Researcher: The target is an mRNA interferase from Micrococcales, and the binder is an antibody Fv.

Target sequence: MLIARGDVVWVDPGTPRGSAPAVLRPAVVVQEDWLNASDIATVVIVPLTSNLRLGAFPGNVVVPAAATGLEHDSVAVVSQVGPVSRECLEPYPVGRLPPHVMGEISTGIRLVLGV

Starting design: VH: EVQLVESGGGLVQPGGSLRLSCAASGFTIIAKALNWVRQAPGKGLEWVGEISGKFMDSTTHYAESVKGRFTISRDDSKNSLYLQMNSLKTEDTAVYYCARFLKLSFPSKNADGRGQPWGQGTTVTVSS VL: DIVMTQTPLSLSVTPGQPASISCKSSQSLLDDEGDNDLNWVLQKPGQSPQRLIYEASNRFSGVPDRFSGSGSGTDFTLKISRVEAEDVGVYYCMQILSFPTFGQGTKLEIK

A model of the two together, with the target as the first chain:
Amino acid sequence: MLIARGDVVWVDPGTPRGSAPAVLRPAVVVQEDWLNASDIATVVIVPLTSNLRLGAFPGNVVVPAAATGLEHDSVAVVSQVGPVSRECLEPYPVGRLPPHVMGEISTGIRLVLGV
Amino acid sequence: EVQLVESGGGLVQPGGSLRLSCAASGFTIIAKALNWVRQAPGKGLEWVGEISGKFMDSTTHYAESVKGRFTISRDDSKNSLYLQMNSLKTEDTAVYYCARFLKLSFPSKNADGRGQPWGQGTTVTVSS
Amino acid sequence: DIVMTQTPLSLSVTPGQPASISCKSSQSLLDDEGDNDLNWVLQKPGQSPQRLIYEASNRFSGVPDRFSGSGSGTDFTLKISRVEAEDVGVYYCMQILSFPTFGQGTKLEIK
Repeated sequence: MLIARGDVVWVDPGTPRGSAPAVLRPAVVVQEDWLNASDIATVVIVPLTSNLRLGAFPGNVVVPAAATGLEHDSVAVVSQVGPVSRECLEPYPVGRLPPHVMGEISTGIRLVLGV
Repeated sequence: EVQLVESGGGLVQPGGSLRLSCAASGFTIIAKALNWVRQAPGKGLEWVGEISGKFMDSTTHYAESVKGRFTISRDDSKNSLYLQMNSLKTEDTAVYYCARFLKLSFPSKNADGRGQPWGQGTTVTVSS
Repeated sequence: DIVMTQTPLSLSVTPGQPASISCKSSQSLLDDEGDNDLNWVLQKPGQSPQRLIYEASNRFSGVPDRFSGSGSGTDFTLKISRVEAEDVGVYYCMQILSFPTFGQGTKLEIK
């Protein structure tokens, strides 16, 4: 199944046991579509959290529930941008962010990475 | 539809061995932690052990009651989980379930069906 | 291991009446995200366990709204506002903060 930049997906990274629970987490796909269409085994994502206090952190983006297809408002935590295996993604996106929100996320990523 | 189906149960004598299988369908197991849970006749549920996903090195953990006697493995190419049971005791008599447990980091009713299946179970009887 | 203690272990209820089941954990089930890693599970007679409640208070899809969960930290409650015949079975609380552990189960019967 193809995924696209801006898709909101559920991710299960197979969290290690110990002091932390196994976690299924929503995320937005920030990987460019020419990579999404390729055979690359990974997808670059930014996690979404319902902890709205994180919206005050520089570069993070508050995203309304209506824009994500999730049941609650969220924050895109841009400092946690990173790759996951395609196999960690649940196959059916729950939504797709509008271009202006993706623009804000892209700006936040550039800020936290210093590029 | 997401399903887990257990097989391989049967009657075995104390000290014997048995290998259970759990076939997954509707999702791939390669990245996922999977669990074995058992229920002795007339008793409650007891966690047996867990194997983590491949990208977490497929590490295993076991309840003390089975440690050293049971081994969990996975074959991602067959989308299957296994429980090798050795040195079986009568107290290992139970229905054995495979299951996926995970926490949702985001409140959602719609995500529950995709990632938390229980199997229907397979019965192991350890008796002379 | 985190010990889960359920009370009562057995409950007999007239149809249409409420029921309440308590679950206590030996340590807090609050995780790093501020969620309680406590699930409720129902095993109907002759069936495998089925999911009812996750994160202490959220119903799984298809679970009737007469089921509600509450509590935080170490003390949790499952309530059924009006018990129906199909609600008979054994109710377990389970934690997934760490490697899973279960309460002893509460058998619900109809009078």

Where do they meet?

Modeller: At a site made largely of loops, with some strand and helix, mixing hydrophobic and charged side chains. All structures and binding outcomes here are computed predictions, not measurements. Numbering is sequential along each chain.

Researcher: The first trial is heavy-chain K103W. The lysine forms backbone hydrogen bonds with target A22 and L24 and rests against V23. How would this change the interaction?

Modeller: It is predicted to weaken it. No reliable pose emerges, but tryptophan may be too bulky where the backbones pair.

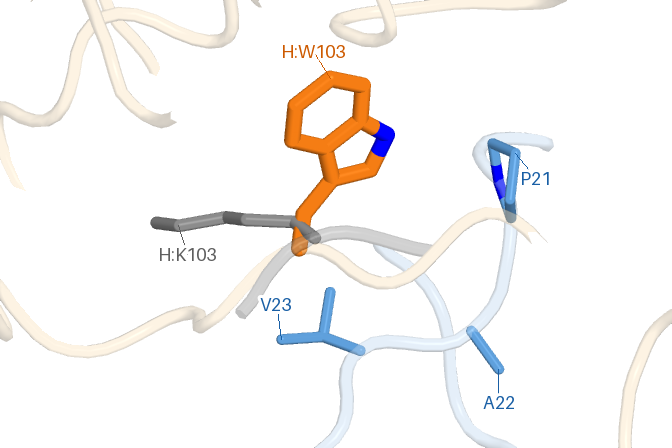
Heavy-chain K103W, with the old side chain gray, the new one orange, and target P21, A22 and V23 blue. Dashes in these pictures mark polar contacts in a single prediction; only those that persist from model to model count as bonds in the text.

Researcher: Imagine only heavy-chain R114G, removing an arginine that lies against target W10 and E90. How would affinity compare?

Modeller: Predicted affinity is lower than the starting design's. The placement is uncertain; glycine probably gives up that packing and loosens the loop.

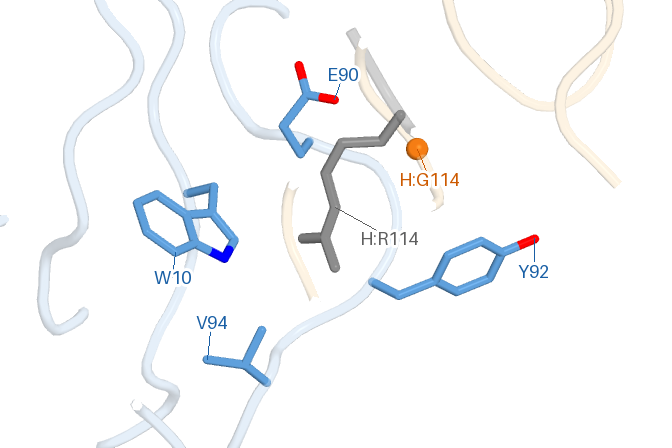
Heavy-chain R114G with target W10, E90 and Y92.

Researcher: Heavy-chain A31 touches target C88. Does A31F bind more tightly or more loosely?

Modeller: More loosely, in the prediction. Without a dependable pose, I can only infer that a ring crowds a space suited to a methyl group.

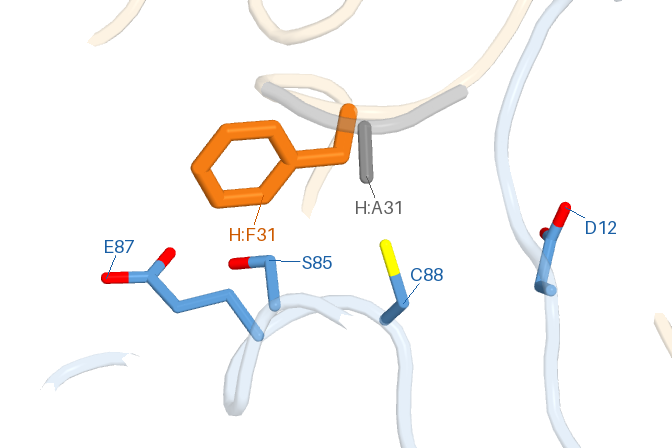
Heavy-chain A31F with target S85, E87 and C88.

Researcher: What would heavy-chain F55L and A111G with light-chain L97F do? F55 contacts target S85 and C88, A111 has no consistent partner, and L97 grazes target A20 and P21.

Modeller: They are expected to weaken binding, so the starting design stays. The geometry is unresolved. Losing the flat ring at heavy-chain 55 may matter, but this trial cannot isolate it.

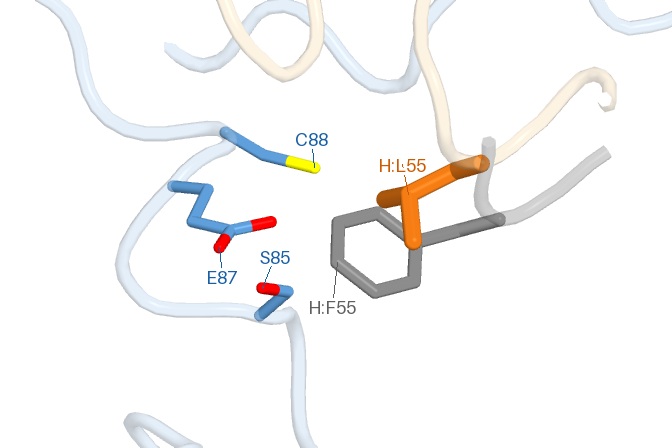
Heavy-chain F55L with target S85, E87 and C88.

Researcher: Heavy-chain F106, in CDR-H3, sits among target W10, P26, T49, S50, L70, H72 and S74. How would F106I compare?

Modeller: It has higher predicted affinity and becomes the best design so far. Isoleucine keeps those contacts except W10 and S74. Target E71 trades its hydrogen bond with heavy-chain K109 for packing and a backbone bond with heavy-chain P107, while heavy-chain R114 reaches target Y92. A smaller hydrophobic residue may let the loop settle better.

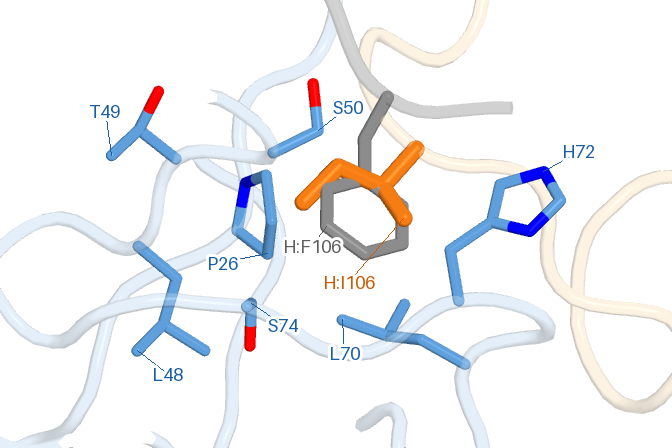
Heavy-chain F106I with target P26, T49, S50, L70 and H72.

Researcher: Is heavy-chain S105V tighter or looser? The serine pairs backbones with target L24, also hydrogen-bonds to that backbone through its hydroxyl, and touches R25.

Modeller: Looser, as modelled, with no trustworthy pose. Valine lacks the hydroxyl, which is the likely cost.

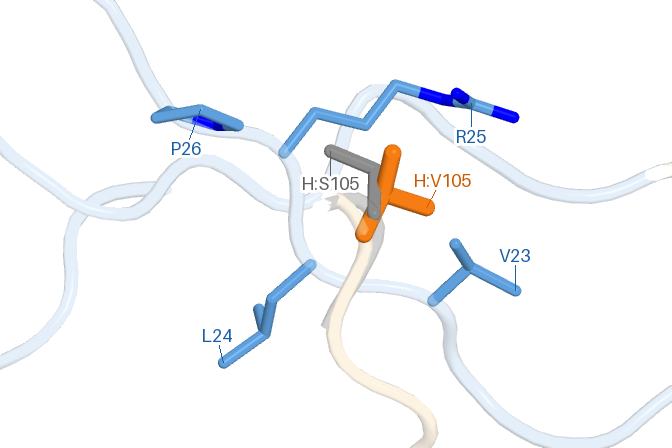
Heavy-chain S105V with target L24 and R25.

Researcher: How would heavy-chain I106Q with light-chain I96L and L97F change things? I106 nestles among target P26, T49, S50, L70 and H72. Both light-chain residues brush target P21, and L97 also skims target A20.

Modeller: They would weaken the computed interaction. No clear arrangement emerges. Polar glutamine may suit that partly hydrophobic patch poorly, though the light-chain mutations could contribute.

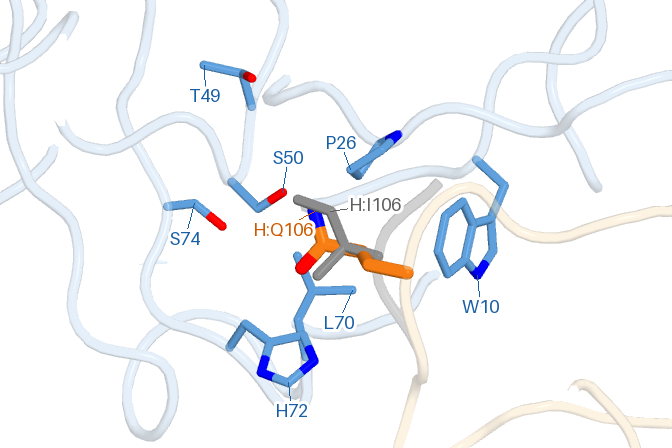
Heavy-chain I106Q with target P26, T49 and L70.

Researcher: Picture heavy-chain I30S, L104N and S108P together. I30 touches target E87, L104 meets target W10 and L24, and S108 only skims target W10, G69, L70, E71 and V94. How does affinity compare?

Modeller: It is predicted to be higher, and all three carry forward. S30 hydrogen-bonds to target E87, N104 keeps target W10 but loses L24, and P108 leans on that same tryptophan. A hydroxyl plausibly suits the glutamate, and proline may stiffen the loop, but the credit cannot be divided.

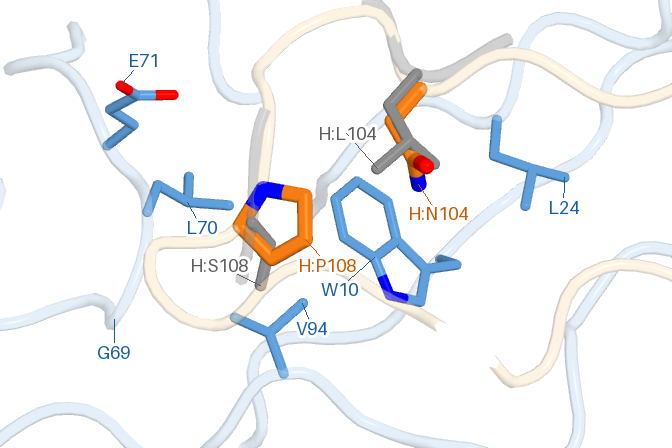
Heavy-chain S108P and L104N with target W10, L24 and L70.

Researcher: Do heavy-chain R100S, K103V and D112E tighten or loosen binding? R100 forms salt bridges with target D12 and E90, K103 pairs with target A22 and L24, and D112 lacks a steady contact.

Modeller: Predicted binding is far looser, and the pose is undetermined. Serine cannot form salt bridges, so lost charge pairing is one plausible cause.

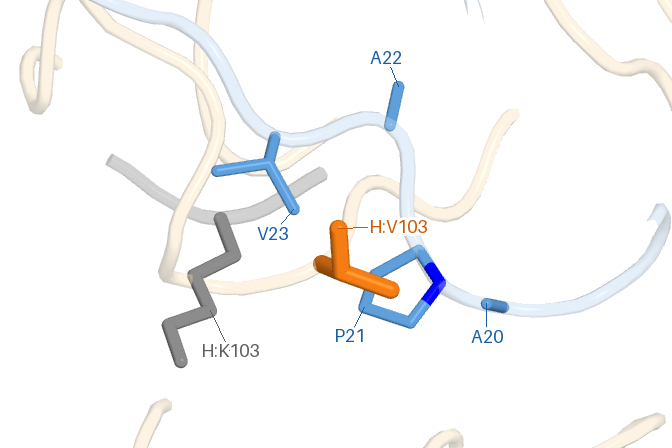
Heavy-chain K103V, overlaid on the earlier design's pose, with target A22 and V23.

Researcher: What would heavy-chain F55Y, R100Y and S105G do? The original residues meet target S85 and C88, D12 and E90, and L24 and R25, respectively.

Modeller: They would greatly weaken the modelled interaction. There is no credible pose to inspect. Removing both the positive charge and the serine hydroxyl probably hurts; the effect of F55Y alone is unknown.

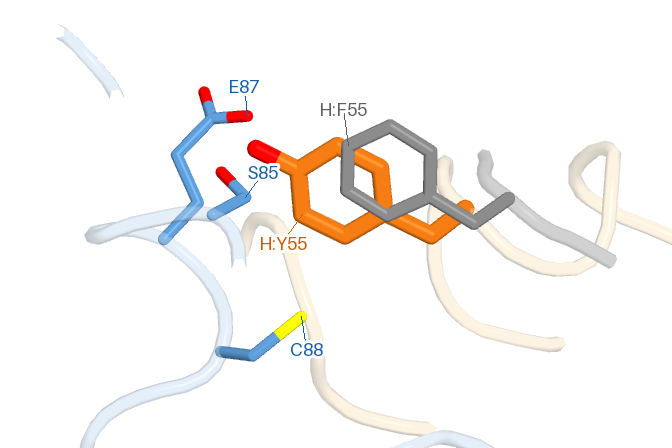
Heavy-chain F55Y, overlaid on the earlier design's pose, with target S85, E87 and C88.

Researcher: Consider heavy-chain F55H and K103I with light-chain F99S. F55 lies against target S85 and C88, K103 along target A22 to L24, and F99 against target S19. How would affinity compare?

Modeller: Computed affinity is far lower, with the contacts unresolved. Both phenylalanines become more polar and the lysine becomes branched and uncharged; any of these could be responsible.

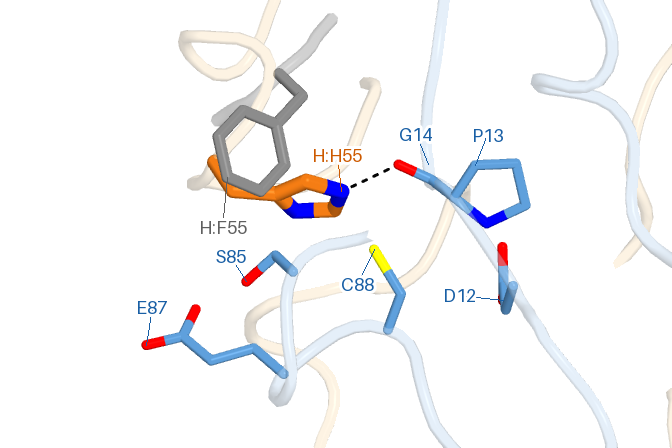
Heavy-chain F55H with target D12, S85 and C88.

Researcher: Heavy-chain G115 has no lasting contact with the target. Is G115Q tighter or looser?

Modeller: Tighter, by prediction, making it the best design so far. Glutamine reaches target L24 and E90, probably filling space that glycine leaves empty.

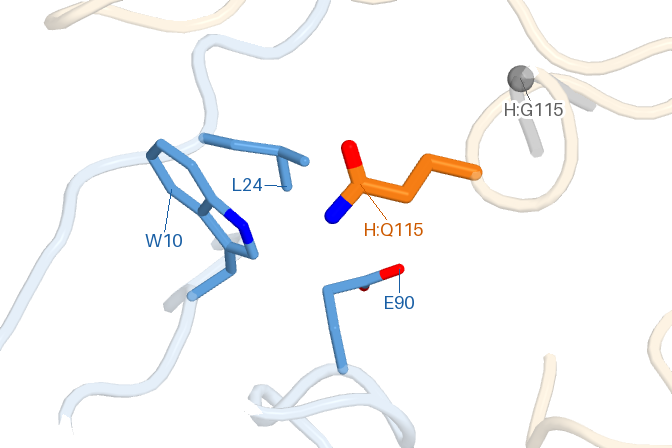
Heavy-chain G115Q with target W10, L24 and E90.

Researcher: How would heavy-chain F27Y and S105I with light-chain I96W alter the interaction? F27 contacts target P91, S105 hydrogen-bonds to target L24, and I96 now rests on target P21.

Modeller: They are predicted to weaken it sharply, leaving no convincing pose. Losing the serine hydroxyl fits the S105V result, though the larger aromatic residues may add crowding.

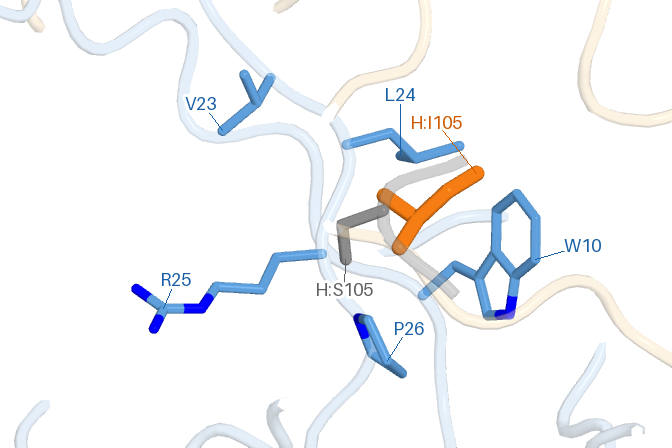
Heavy-chain S105I with target V23, L24 and R25.

Researcher: Suppose the mutations are heavy-chain G26F, M56H and N104L. G26 grazes target P91, M56 lies along target G14, T15 and P16, and N104 touches target W10. Where does affinity stand?

Modeller: Higher, as computed, and all three are kept. F26 still only grazes target P91. H56 contacts target G14 and T15, hydrogen-bonding to the latter's backbone, and L104 regains target L24 alongside W10. Elsewhere, heavy-chain V2 gains a backbone hydrogen bond to target Y92, and heavy-chain I106 loses target H72. Either hydrophobic packing or the new bonds could explain the gain.

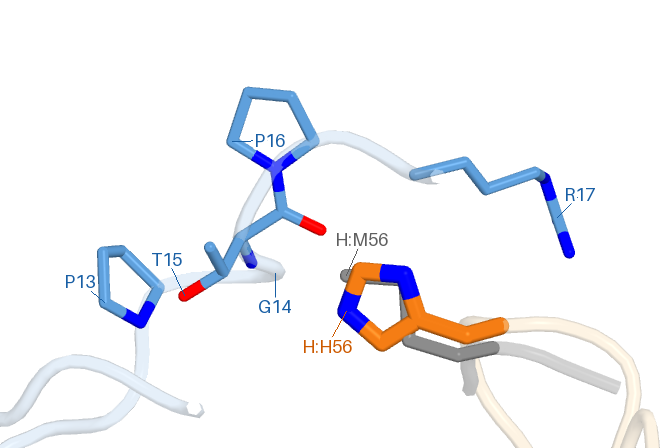
Heavy-chain M56H with target G14, T15 and P16.

Researcher: Is binding tighter or looser with heavy-chain S30Y, K103E and L104V? S30 hydrogen-bonds to target E87, K103 runs along target A22 to L24, and L104 covers target W10 and L24.

Modeller: Far looser in the prediction, and the pose shifts. Y30 touches target E87 without the hydrogen bond, E103 keeps only the backbone bond to target L24, and V104 keeps only target W10. Heavy-chain V2, K54 and K109 lose their links to target Y92, E87 and A65, respectively. Charge reversal and altered side-chain sizes may together unseat the loops.

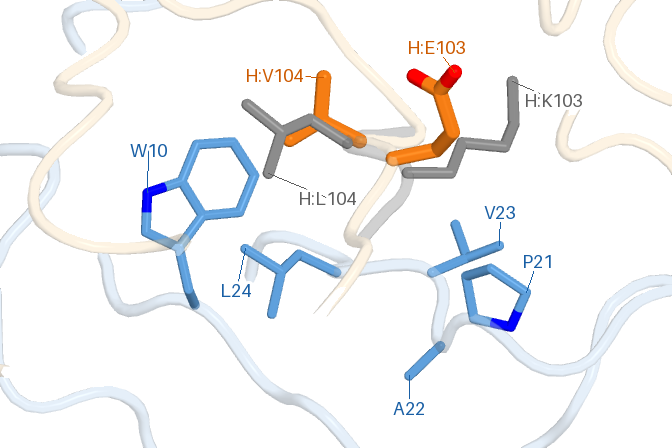
Heavy-chain K103E and L104V with target W10, A22, V23 and L24.

Researcher: Heavy-chain H56 touches target G14 and hydrogen-bonds to T15. How would H56M change the interaction?

Modeller: It likely wouldn't change predicted binding, so histidine stays. Methionine contacts only target G14, suggesting that the hydrogen bond adds little and that the earlier gain owes more to heavy-chain G26F, N104L or both.

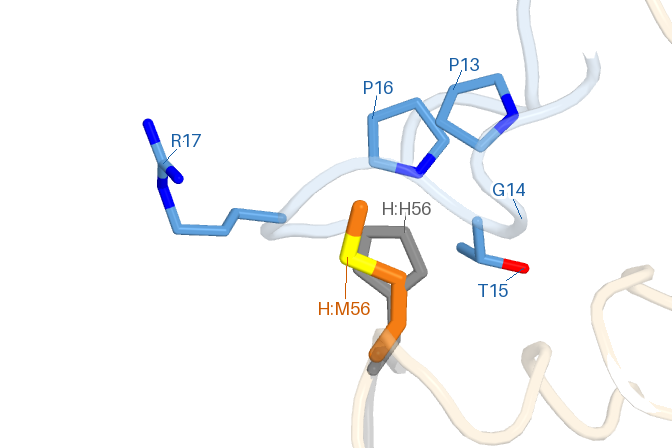
Heavy-chain H56M with target G14, T15 and P16.

Researcher: Which design is best overall?

Modeller: The one carrying heavy-chain G26F, I30S, M56H, F106I, S108P and G115Q. Its predicted binding is far better than the start's, and its interface is modelled with confidence.

Final design: VH: EVQLVESGGGLVQPGGSLRLSCAASFFTISAKALNWVRQAPGKGLEWVGEISGKFHDSTTHYAESVKGRFTISRDDSKNSLYLQMNSLKTEDTAVYYCARFLKLSIPPKNADGRQQPWGQGTTVTVSS VL: DIVMTQTPLSLSVTPGQPASISCKSSQSLLDDEGDNDLNWVLQKPGQSPQRLIYEASNRFSGVPDRFSGSGSGTDFTLKISRVEAEDVGVYYCMQILSFPTFGQGTKLEIK

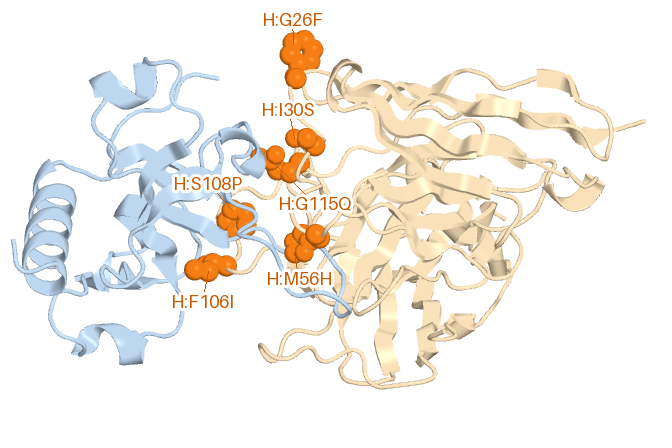
The whole final complex, with the target pale blue, the binder pale orange, and side chains that differ from the start as orange spheres.

Researcher: What does this target want from a binder?

Modeller: The predictions favor a heavy-chain CDR-H3 that pairs backbones with target A22 and L24, using lysine at 103 and serine, with its hydroxyl, at 105. Around it, they favor compact hydrophobic packing: heavy-chain I106 against target P26 and L70 and, less certainly, heavy-chain L104 and P108 against target W10. Heavy-chain R114 and Q115 each do better than glycine.

The target's acidic E87 and E90 are met by positive or hydrogen-bonding partners, heavy-chain S30, K32, K54 and R100, though none is tested alone. Heavy-chain F55 covers target S85 and C88, light-chain E33 pairs with target R25, and heavy-chain 56 accepts histidine or methionine.

On the heavy chain, the predictions disfavor large aromatics at 31 and 103 and replacing the serine at 105. Combined mutations also argue, more tentatively, against replacing F55 or R100, reversing the charge at 103, or making 106 polar.